Swapping side chains in an antibody against a nucleoid-associated protein

The target is a nucleoid-associated protein from Planctomycetota: MFDQMKSMGAIAGLLRDKERLRETVERVKENLDRSRVVGEAGGGAVVVTVTGRAKVISVEFSPALCAGMASDDESRALAESLMAEATNEALEKAQAVMREEFAGAARELGLPDMPGLSGMEGLLGA

The starting antibody Fv, numbered sequentially along each chain, is: VH: QVQLVQSGAEVKKPGASVKVSCKASGYTSDGDNVNWVRQAPGQGLEWMGWIIPAGSVTDYAQKVQGRVTMTADTSTSTAYMDLRSLRSDDTAVYYCARFNRRSAPFAMNVWGQGTTVTVSS VL: DIVMTQTPLSLSVTPGQPASISCKSSQSLLRKSGPNVLYWYLQKPGQPPQLLIYEASKRLSGVPDRFSGSGSGTDFTLKISRVEAEDVGIYYCMQRLNNRSTFGQGTKVEIK

Folding the sequences together gives this model.
Amino acid sequence: MFDQMKSMGAIAGLLRDKERLRETVERVKENLDRSRVVGEAGGGAVVVTVTGRAKVISVEFSPALCAGMASDDESRALAESLMAEATNEALEKAQAVMREEFAGAARELGLPDMPGLSGMEGLLGA
Amino acid sequence: QVQLVQSGAEVKKPGASVKVSCKASGYTSDGDNVNWVRQAPGQGLEWMGWIIPAGSVTDYAQKVQGRVTMTADTSTSTAYMDLRSLRSDDTAVYYCARFNRRSAPFAMNVWGQGTTVTVSS
Amino acid sequence: DIVMTQTPLSLSVTPGQPASISCKSSQSLLRKSGPNVLYWYLQKPGQPPQLLIYEASKRLSGVPDRFSGSGSGTDFTLKISRVEAEDVGIYYCMQRLNNRSTFGQGTKVEIK
Repeated sequence: MFDQMKSMGAIAGLLRDKERLRETVERVKENLDRSRVVGEAGGGAVVVTVTGRAKVISVEFSPALCAGMASDDESRALAESLMAEATNEALEKAQAVMREEFAGAARELGLPDMPGLSGMEGLLGA
Repeated sequence: QVQLVQSGAEVKKPGASVKVSCKASGYTSDGDNVNWVRQAPGQGLEWMGWIIPAGSVTDYAQKVQGRVTMTADTSTSTAYMDLRSLRSDDTAVYYCARFNRRSAPFAMNVWGQGTTVTVSS
Repeated sequence: DIVMTQTPLSLSVTPGQPASISCKSSQSLLRKSGPNVLYWYLQKPGQPPQLLIYEASKRLSGVPDRFSGSGSGTDFTLKISRVEAEDVGIYYCMQRLNNRSTFGQGTKVEIK
């Protein structure tokens, strides 16, 4: 009787923990998809917006930079360089948001010994 | 740790030109724009334009379009603002300001000390 | 050009009392998928402007928490919960949409 009661509790606890994990992973995905981080270059001449999962939402060029790109190769090379800088900054910020979400999820699940960020990223279906 | 040092005060007659310099110390990014903002006596701030030194790309406020040329020398970390055909209402303190792209605020967060330009007959 | 309208233009405040400054833009300052491109500056007497608030509501590091920014789209507010003597100066809102800046007229804050 005592062993059956412990086994039933352990099974119920396991099933509840699996549900909590699934719900937590889903919430993390939703939070990351709703988040917006911005990378800028040229003091705002190029602006890239991405989600916490690094999906590009928008790219914006200042009108002056667009006009310069059409005028000469040097200005085109500048625009390409600024686009790379803005994109990399946006991706860096997305990684920071993802780390914060993973840390929060780990605390909620009581898993201080998680396999690491790449393990949690795998659960997100990357 | 970034400082912008501007050239000294200027007194000009109507119709003349003025060229104000803005030298950065500790400045390392030629890809970020340098803005010019002026303030007439007792008046508010007025944005004049910017230059991205790395490609000499500029954008000018409509009020000064046609009279202003912004240039930069990346070898000396110095930006310049040349205002031509001066009028008495160009009397102002002229500031340079820059964006720090590594800063979270993406704003004009580093300012020079200002250069007083007086236009009088 | 986007017009920025501040109210009031002058504000006389008893030390320790709150202050509130309104800024309205002629068009929305909200990026397509991002934050509002609105900033608050303080210009103390004899000094260049200094940044207080970016993205409408975020304080620059080192700015006291008695300063708070709020609003979205076209209507923005700067609040000072308890005005101190060091807060005297002219406050400007500034927008940077399409990387073309414009400032409000300024609000002079004085201690009475």

Every structure and every effect on binding here is a computed prediction, not a measurement.

The first trial swaps VL Asn99 to Leu in CDR-L3, where the asparagine rests against target Gly44. Is it true that binding changes very little? No, predicted binding deteriorates sharply, and the antibody has no reliable placement on the target. A branched, greasy side chain may sit poorly beside the backbone of this glycine loop.

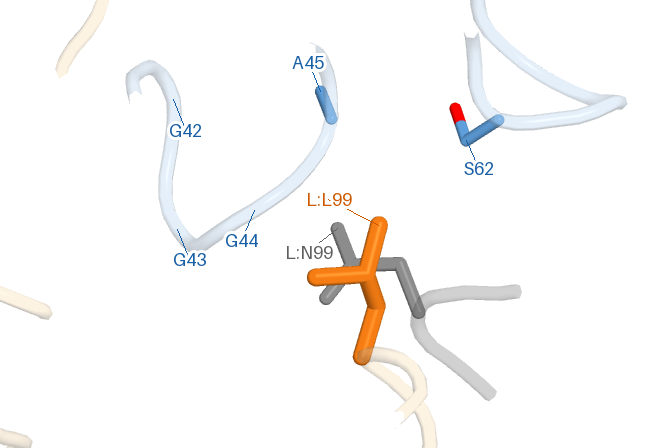
VL Asn99 to Leu near target Gly44 and Ala45, with the old side chain gray, the new one orange and target residues blue. These views use one predicted model apiece and draw its polar contacts as dashes; a bond that most other predictions lack is treated as absent in the text.

VH Phe106, in CDR-H3, lies against target Glu40, Glu89 and Lys93. Does the Phe106 to Tyr variant bind less well than the starting design? Yes, it is predicted to bind far less well. No dependable structure emerges, so contacts cannot explain the cost of the added hydroxyl.

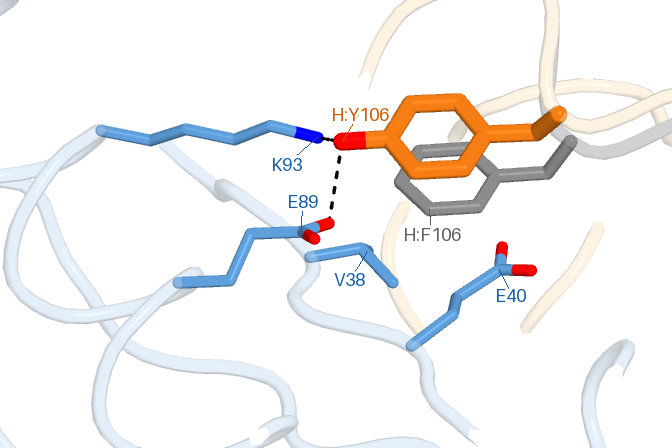
VH Phe106 to Tyr, with target Glu40, Glu89 and Lys93.

VH Val57, in CDR-H2, touches target Leu65 and Leu78. Can you order Val57 to Tyr without worrying about losing binding? No, expect a steep drop. The binding geometry becomes uncertain, perhaps because the ring is too large to fit beside the leucines.

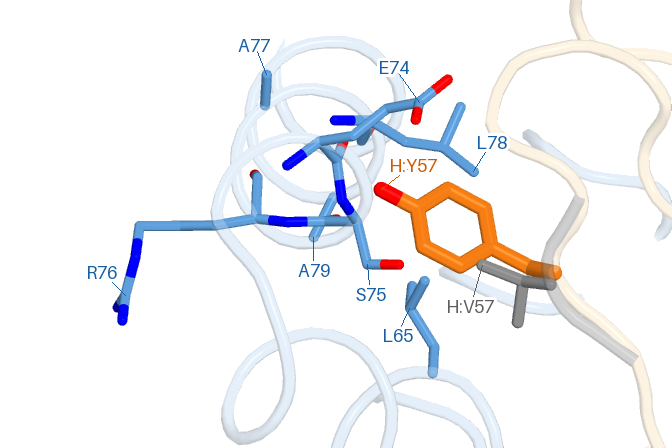
VH Val57 to Tyr, overlaid on the earlier design's pose, near target Leu65 and Leu78.

VH Gly31, in CDR-H1, hydrogen bonds with target Gly42, backbone to backbone. What is the impact of Gly31 to Lys? Predicted binding strength increases, and this variant becomes the running best. The lysine hydrogen bonds to target Ser81, leans on Leu82 and forms a salt bridge with Glu85. Its length and positive tip probably let it engage a helix that glycine cannot reach.

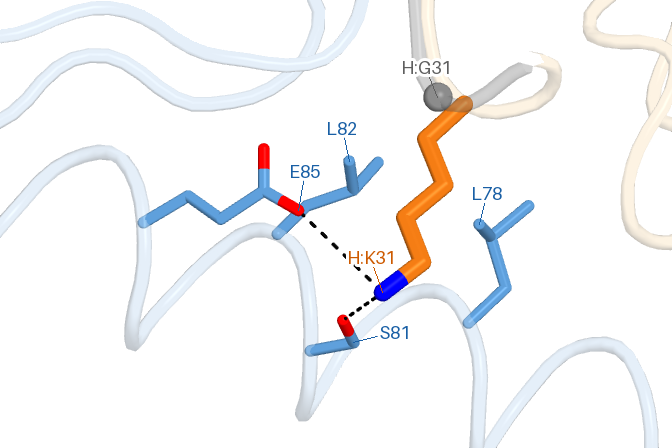
VH Gly31 to Lys, with target Ser81, Leu82 and Glu85.

Next door, VH Asp32 only grazes target Gly42 and Gly43. Would Asp32 to Thr hurt how the antibody sticks? No, it has no real predicted effect, and Asp stays. Threonine hydrogen bonds to the Gly43 backbone, but VL Arg96 loses its own bond there and its salt bridge to target Glu40. Gain and loss may cancel.

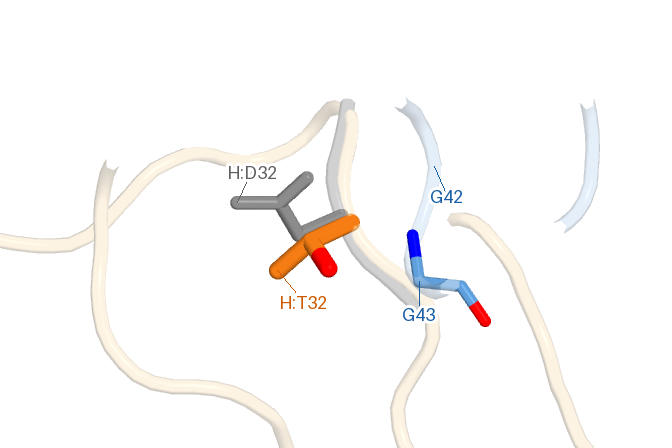
VH Asp32 to Thr, beside target Gly42 and Gly43.

VH Asn33, also in CDR-H1, hydrogen bonds to the backbone of target Gly42 and touches Gly43. Is it true that Asn33 to Asp changes little? No, computed binding deteriorates badly, leaving no trustworthy pose. Aspartate has nearly the same shape but cannot donate a hydrogen bond, and its charge is probably unwelcome near backbone carbonyls.

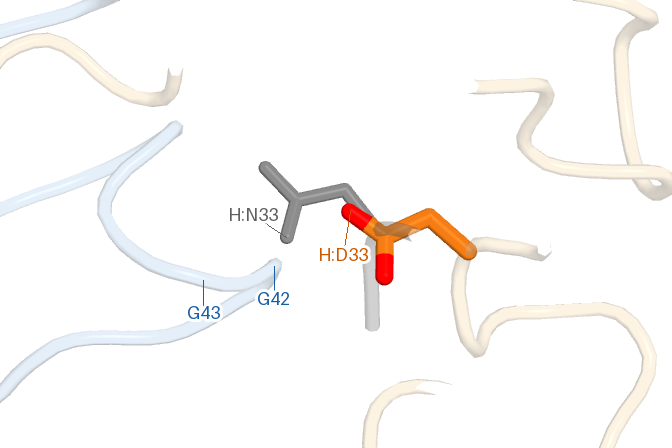
VH Asn33 to Asp, beside target Gly42 and Gly43.

VH Ala54 in CDR-H2 brushes target Leu78, while VL Arg31 in CDR-L1 touches Val47 and forms salt bridges with Glu40 and Glu60. Does combining VH Ala54 to Lys with VL Arg31 to Lys weaken binding? No, the variant is predicted to bind about as well, and neither swap is kept. VH Lys54 settles against Leu78, VL Lys31 holds only Glu60, and VL Ser33 shifts from target Thr49 to Ile57. The swaps could be individually neutral or offset each other.

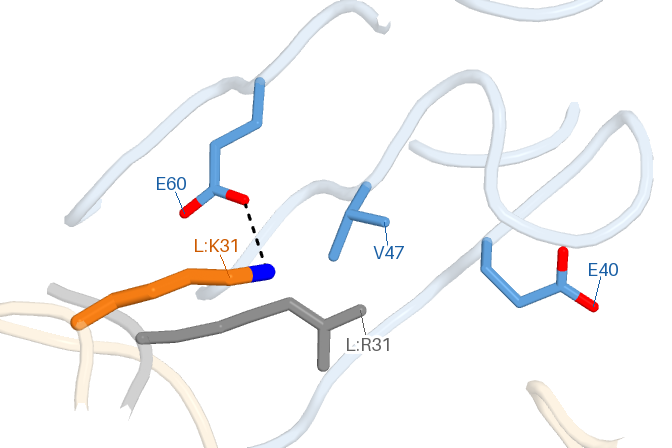
VL Arg31 to Lys, with target Glu40, Val47 and Glu60.

VH Lys31 engages target Ser81, Leu82 and Glu85. Can you order Lys31 to Arg without losing binding? Yes, binding is expected to hold steady, though the running best keeps Lys. Arginine retains the Glu85 salt bridge and Leu82 contact, trading the Ser81 bond for contact with Leu78, while VH Asp32 now sits near the like-charged Glu85. Either long, positive side chain seems to serve.

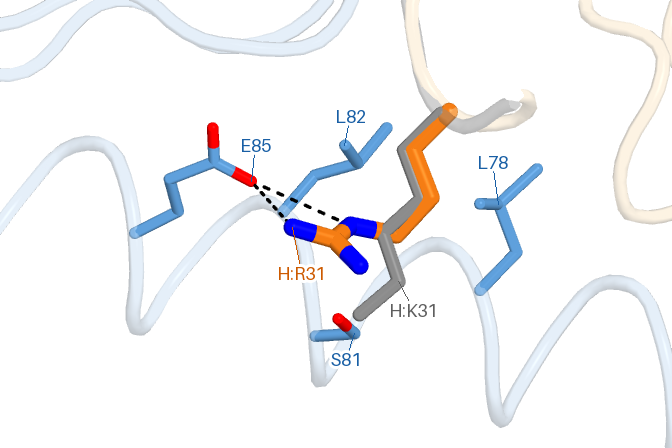
VH Lys31 to Arg, with target Leu78, Ser81, Leu82 and Glu85.

VH Asp59, in CDR-H2, sits against target Ala64. What does Asp59 to Phe do to binding strength? It decreases greatly in the prediction. Phenylalanine still touches Ala64, so the contacts do not explain the loss, though added bulk or the missing charge might.

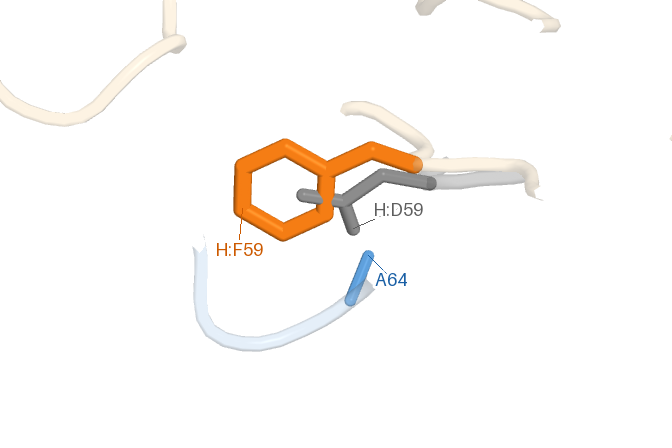
VH Asp59 to Phe, beside target Ala64.

VH Gly55, in the same loop, skims target Glu74, Ser75 and Leu78. Would Gly55 to Ile hurt binding? Yes, it is predicted to hurt. Isoleucine presses against Ser75 and Leu78, but VH Ile52 loses Leu78 and VH Val57 loses target Leu65. The bulky newcomer appears to displace its neighbors.

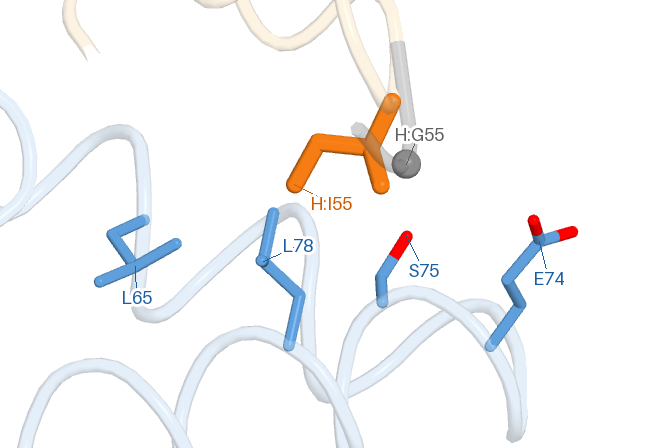
VH Gly55 to Ile, with target Leu65, Ser75 and Leu78.

In the running best, VH Val57 rests on target Leu65. Is it true that Val57 to Asn makes little difference? No, modelled binding deteriorates. Asparagine still reaches Leu65, but a polar amide is probably a poorer partner for leucine than valine is.

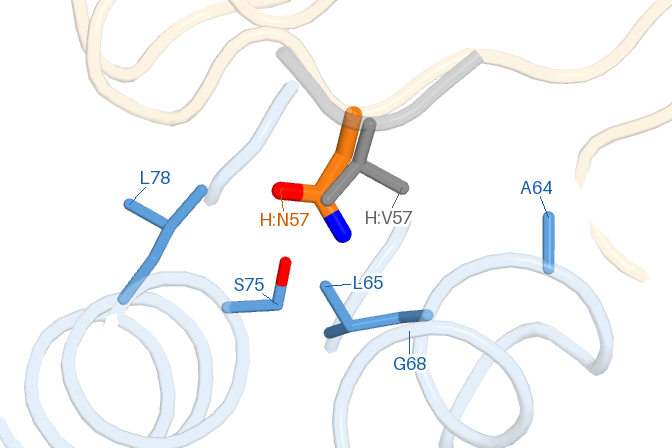
VH Val57 to Asn, near target Leu65 and Leu78.

Another trial at that Leu65 contact swaps VH Val57 to His. Does this variant bind less well than the running best? Yes, less well, by prediction. Histidine touches target Leu78 instead, and VH Lys31 and Ile52 gain contacts with target Gly42. Taken with Tyr and Asn, this suggests a site suited to a compact, nonpolar side chain.

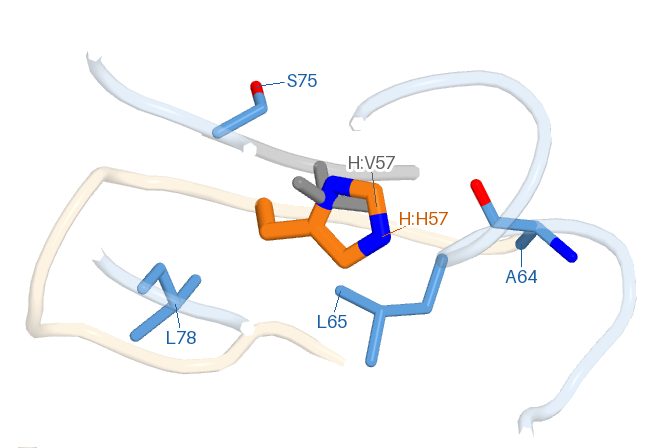
VH Val57 to His, near target Leu65 and Leu78.

VH Phe106 now lies against target Glu40 and Glu89. Can you order Phe106 to Tyr on this background without losing binding? Yes, binding is predicted to improve, and the swap joins the running best. Tyrosine nestles against target Glu40, Ala41 and Gly43 and hydrogen bonds to the backbone of Gly42 and Gly43. The only difference from its earlier, poor showing is VH Lys31, which may steady a pose in which the hydroxyl finds partners.

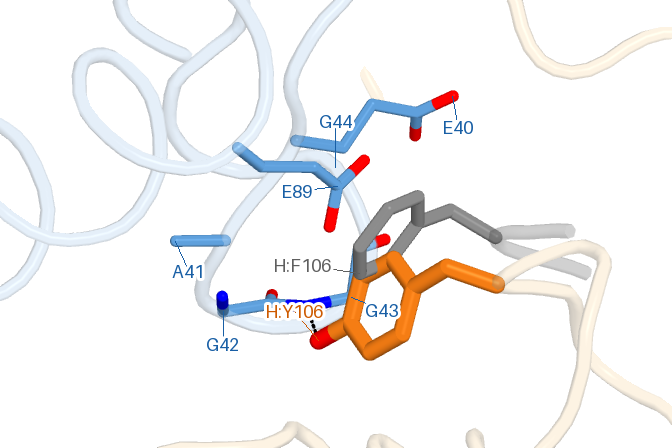
VH Phe106 to Tyr, with target Glu40, Ala41, Gly42 and Gly43.

VH Phe99, in CDR-H3, covers target Gly43. What is the impact of Phe99 to Ser? Computed binding strength decreases. Serine makes no lasting contact, and VH Tyr106 loses its backbone hydrogen bonds and its contact with target Ala41. The Phe99 ring probably helps hold Tyr106 and the target loop together.

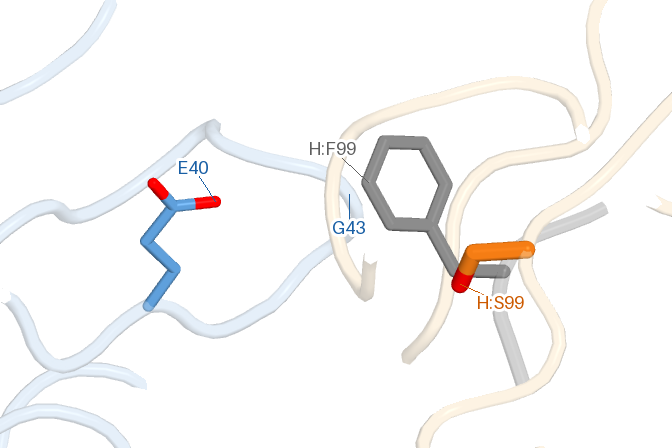
VH Phe99 to Ser, with target Glu40 and Gly43.

VH Arg101, in CDR-H3, bonds to the backbone of target Glu40 and forms salt bridges with Glu85 and Glu89, while VL Asn99 touches Gly44. Would VH Arg101 to Ile plus VL Asn99 to Leu hurt? Yes, predicted binding falls. Ile101 has no stable contact, and VH Tyr106 again loses its backbone bonds, although Leu99 touches target Gly44 and Ala45 and VL Asn98 reaches Pro63. Lost charge pairing is a plausible cause, but this trial cannot separate the swaps.

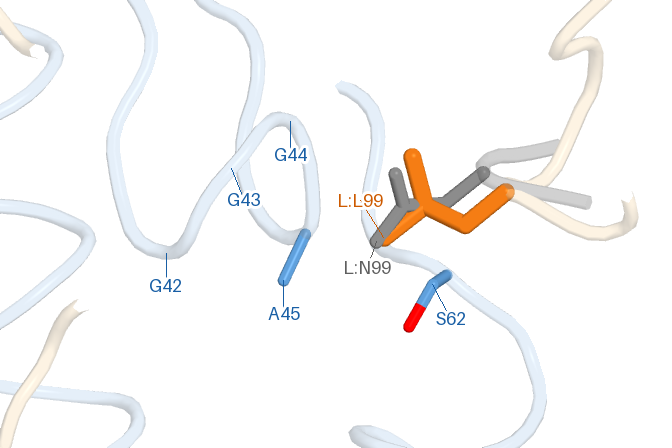
VL Asn99 to Leu, near target Gly44 and Ala45.

VH Lys31 currently meets target Leu78, Ser81 and Glu85, and VL Asn99 still meets Gly44. Is it true that VH Lys31 to Gln with VL Asn99 to Tyr changes little? No, predicted binding deteriorates severely. Glutamine keeps the Ser81 bond and touches Leu78 and Leu82, but lacks the salt bridge. Tyrosine spreads over target Gly44, Ser62 and Pro63, and VL Ser33 leaves Thr49. Lost charge, added bulk or both could be responsible.

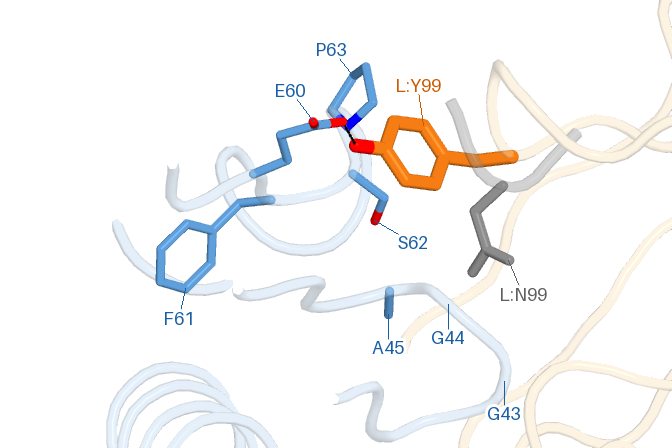
VL Asn99 to Tyr, with target Gly44, Ser62 and Pro63.

VH Gly55 lies just within reach of target Glu74, Ser75 and Leu78, and VL Asn99 adjoins Gly44. Does a variant with VH Gly55 to Ala and VL Asn99 to Ala bind less well? No, it is predicted to bind better, and both swaps are kept. Ala55 fits against Glu74 and Leu78, while Ala99 retains the Gly44 contact. Methyl groups may fill these spots without crowding, though neither swap can take the credit alone.

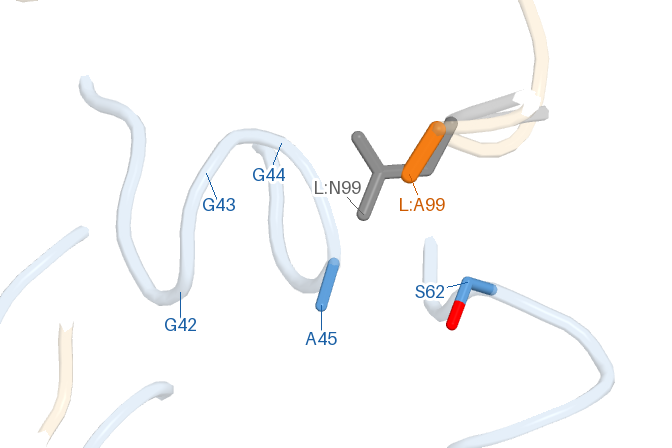
VL Asn99 to Ala, near target Gly43, Gly44 and Ala45.

That variant is the overall best, with far better predicted binding than the start. It carries VH Gly31 to Lys, Gly55 to Ala and Phe106 to Tyr, plus VL Asn99 to Ala: VH: QVQLVQSGAEVKKPGASVKVSCKASGYTSDKDNVNWVRQAPGQGLEWMGWIIPAASVTDYAQKVQGRVTMTADTSTSTAYMDLRSLRSDDTAVYYCARFNRRSAPYAMNVWGQGTTVTVSS VL: DIVMTQTPLSLSVTPGQPASISCKSSQSLLRKSGPNVLYWYLQKPGQPPQLLIYEASKRLSGVPDRFSGSGSGTDFTLKISRVEAEDVGIYYCMQRLNARSTFGQGTKVEIK

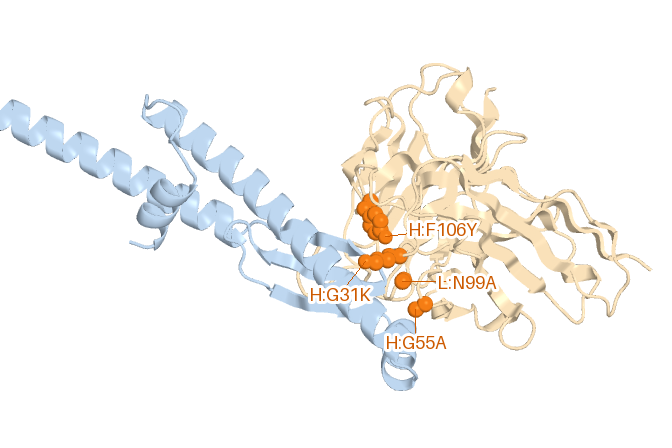
The final complex, with the target pale blue, the antibody pale orange and side chains that differ from the start as orange spheres.

The predictions favor a binder that grips the backbone of the target's Gly42 to Gly44 loop. That calls for hydrogen bond donors at VH Asn33, VH Tyr106 and VL Arg96, supported by a ring at VH Phe99. Tyr106 depends on context, helping only once VH Lys31 is present.

Around that loop, they favor long, positive side chains. VH Arg101 pairs with target Glu85 and Glu89, and VL Arg31 with Glu40 and Glu60. Lys or Arg at VH 31 reaches the helix around target Leu82, although its Glu85 salt bridge is absent from the final model.

Near target Leu65 and Leu78, they favor modest nonpolar residues, namely VH Ile52, Ala55 and Val57, and a small residue also appears to suit VL 99. The things to avoid are bulk at VH 55, VH 59 and probably VL 99, polar or aromatic replacements at VH 57, an acid at VH 33, and loss of the ring at VH 99.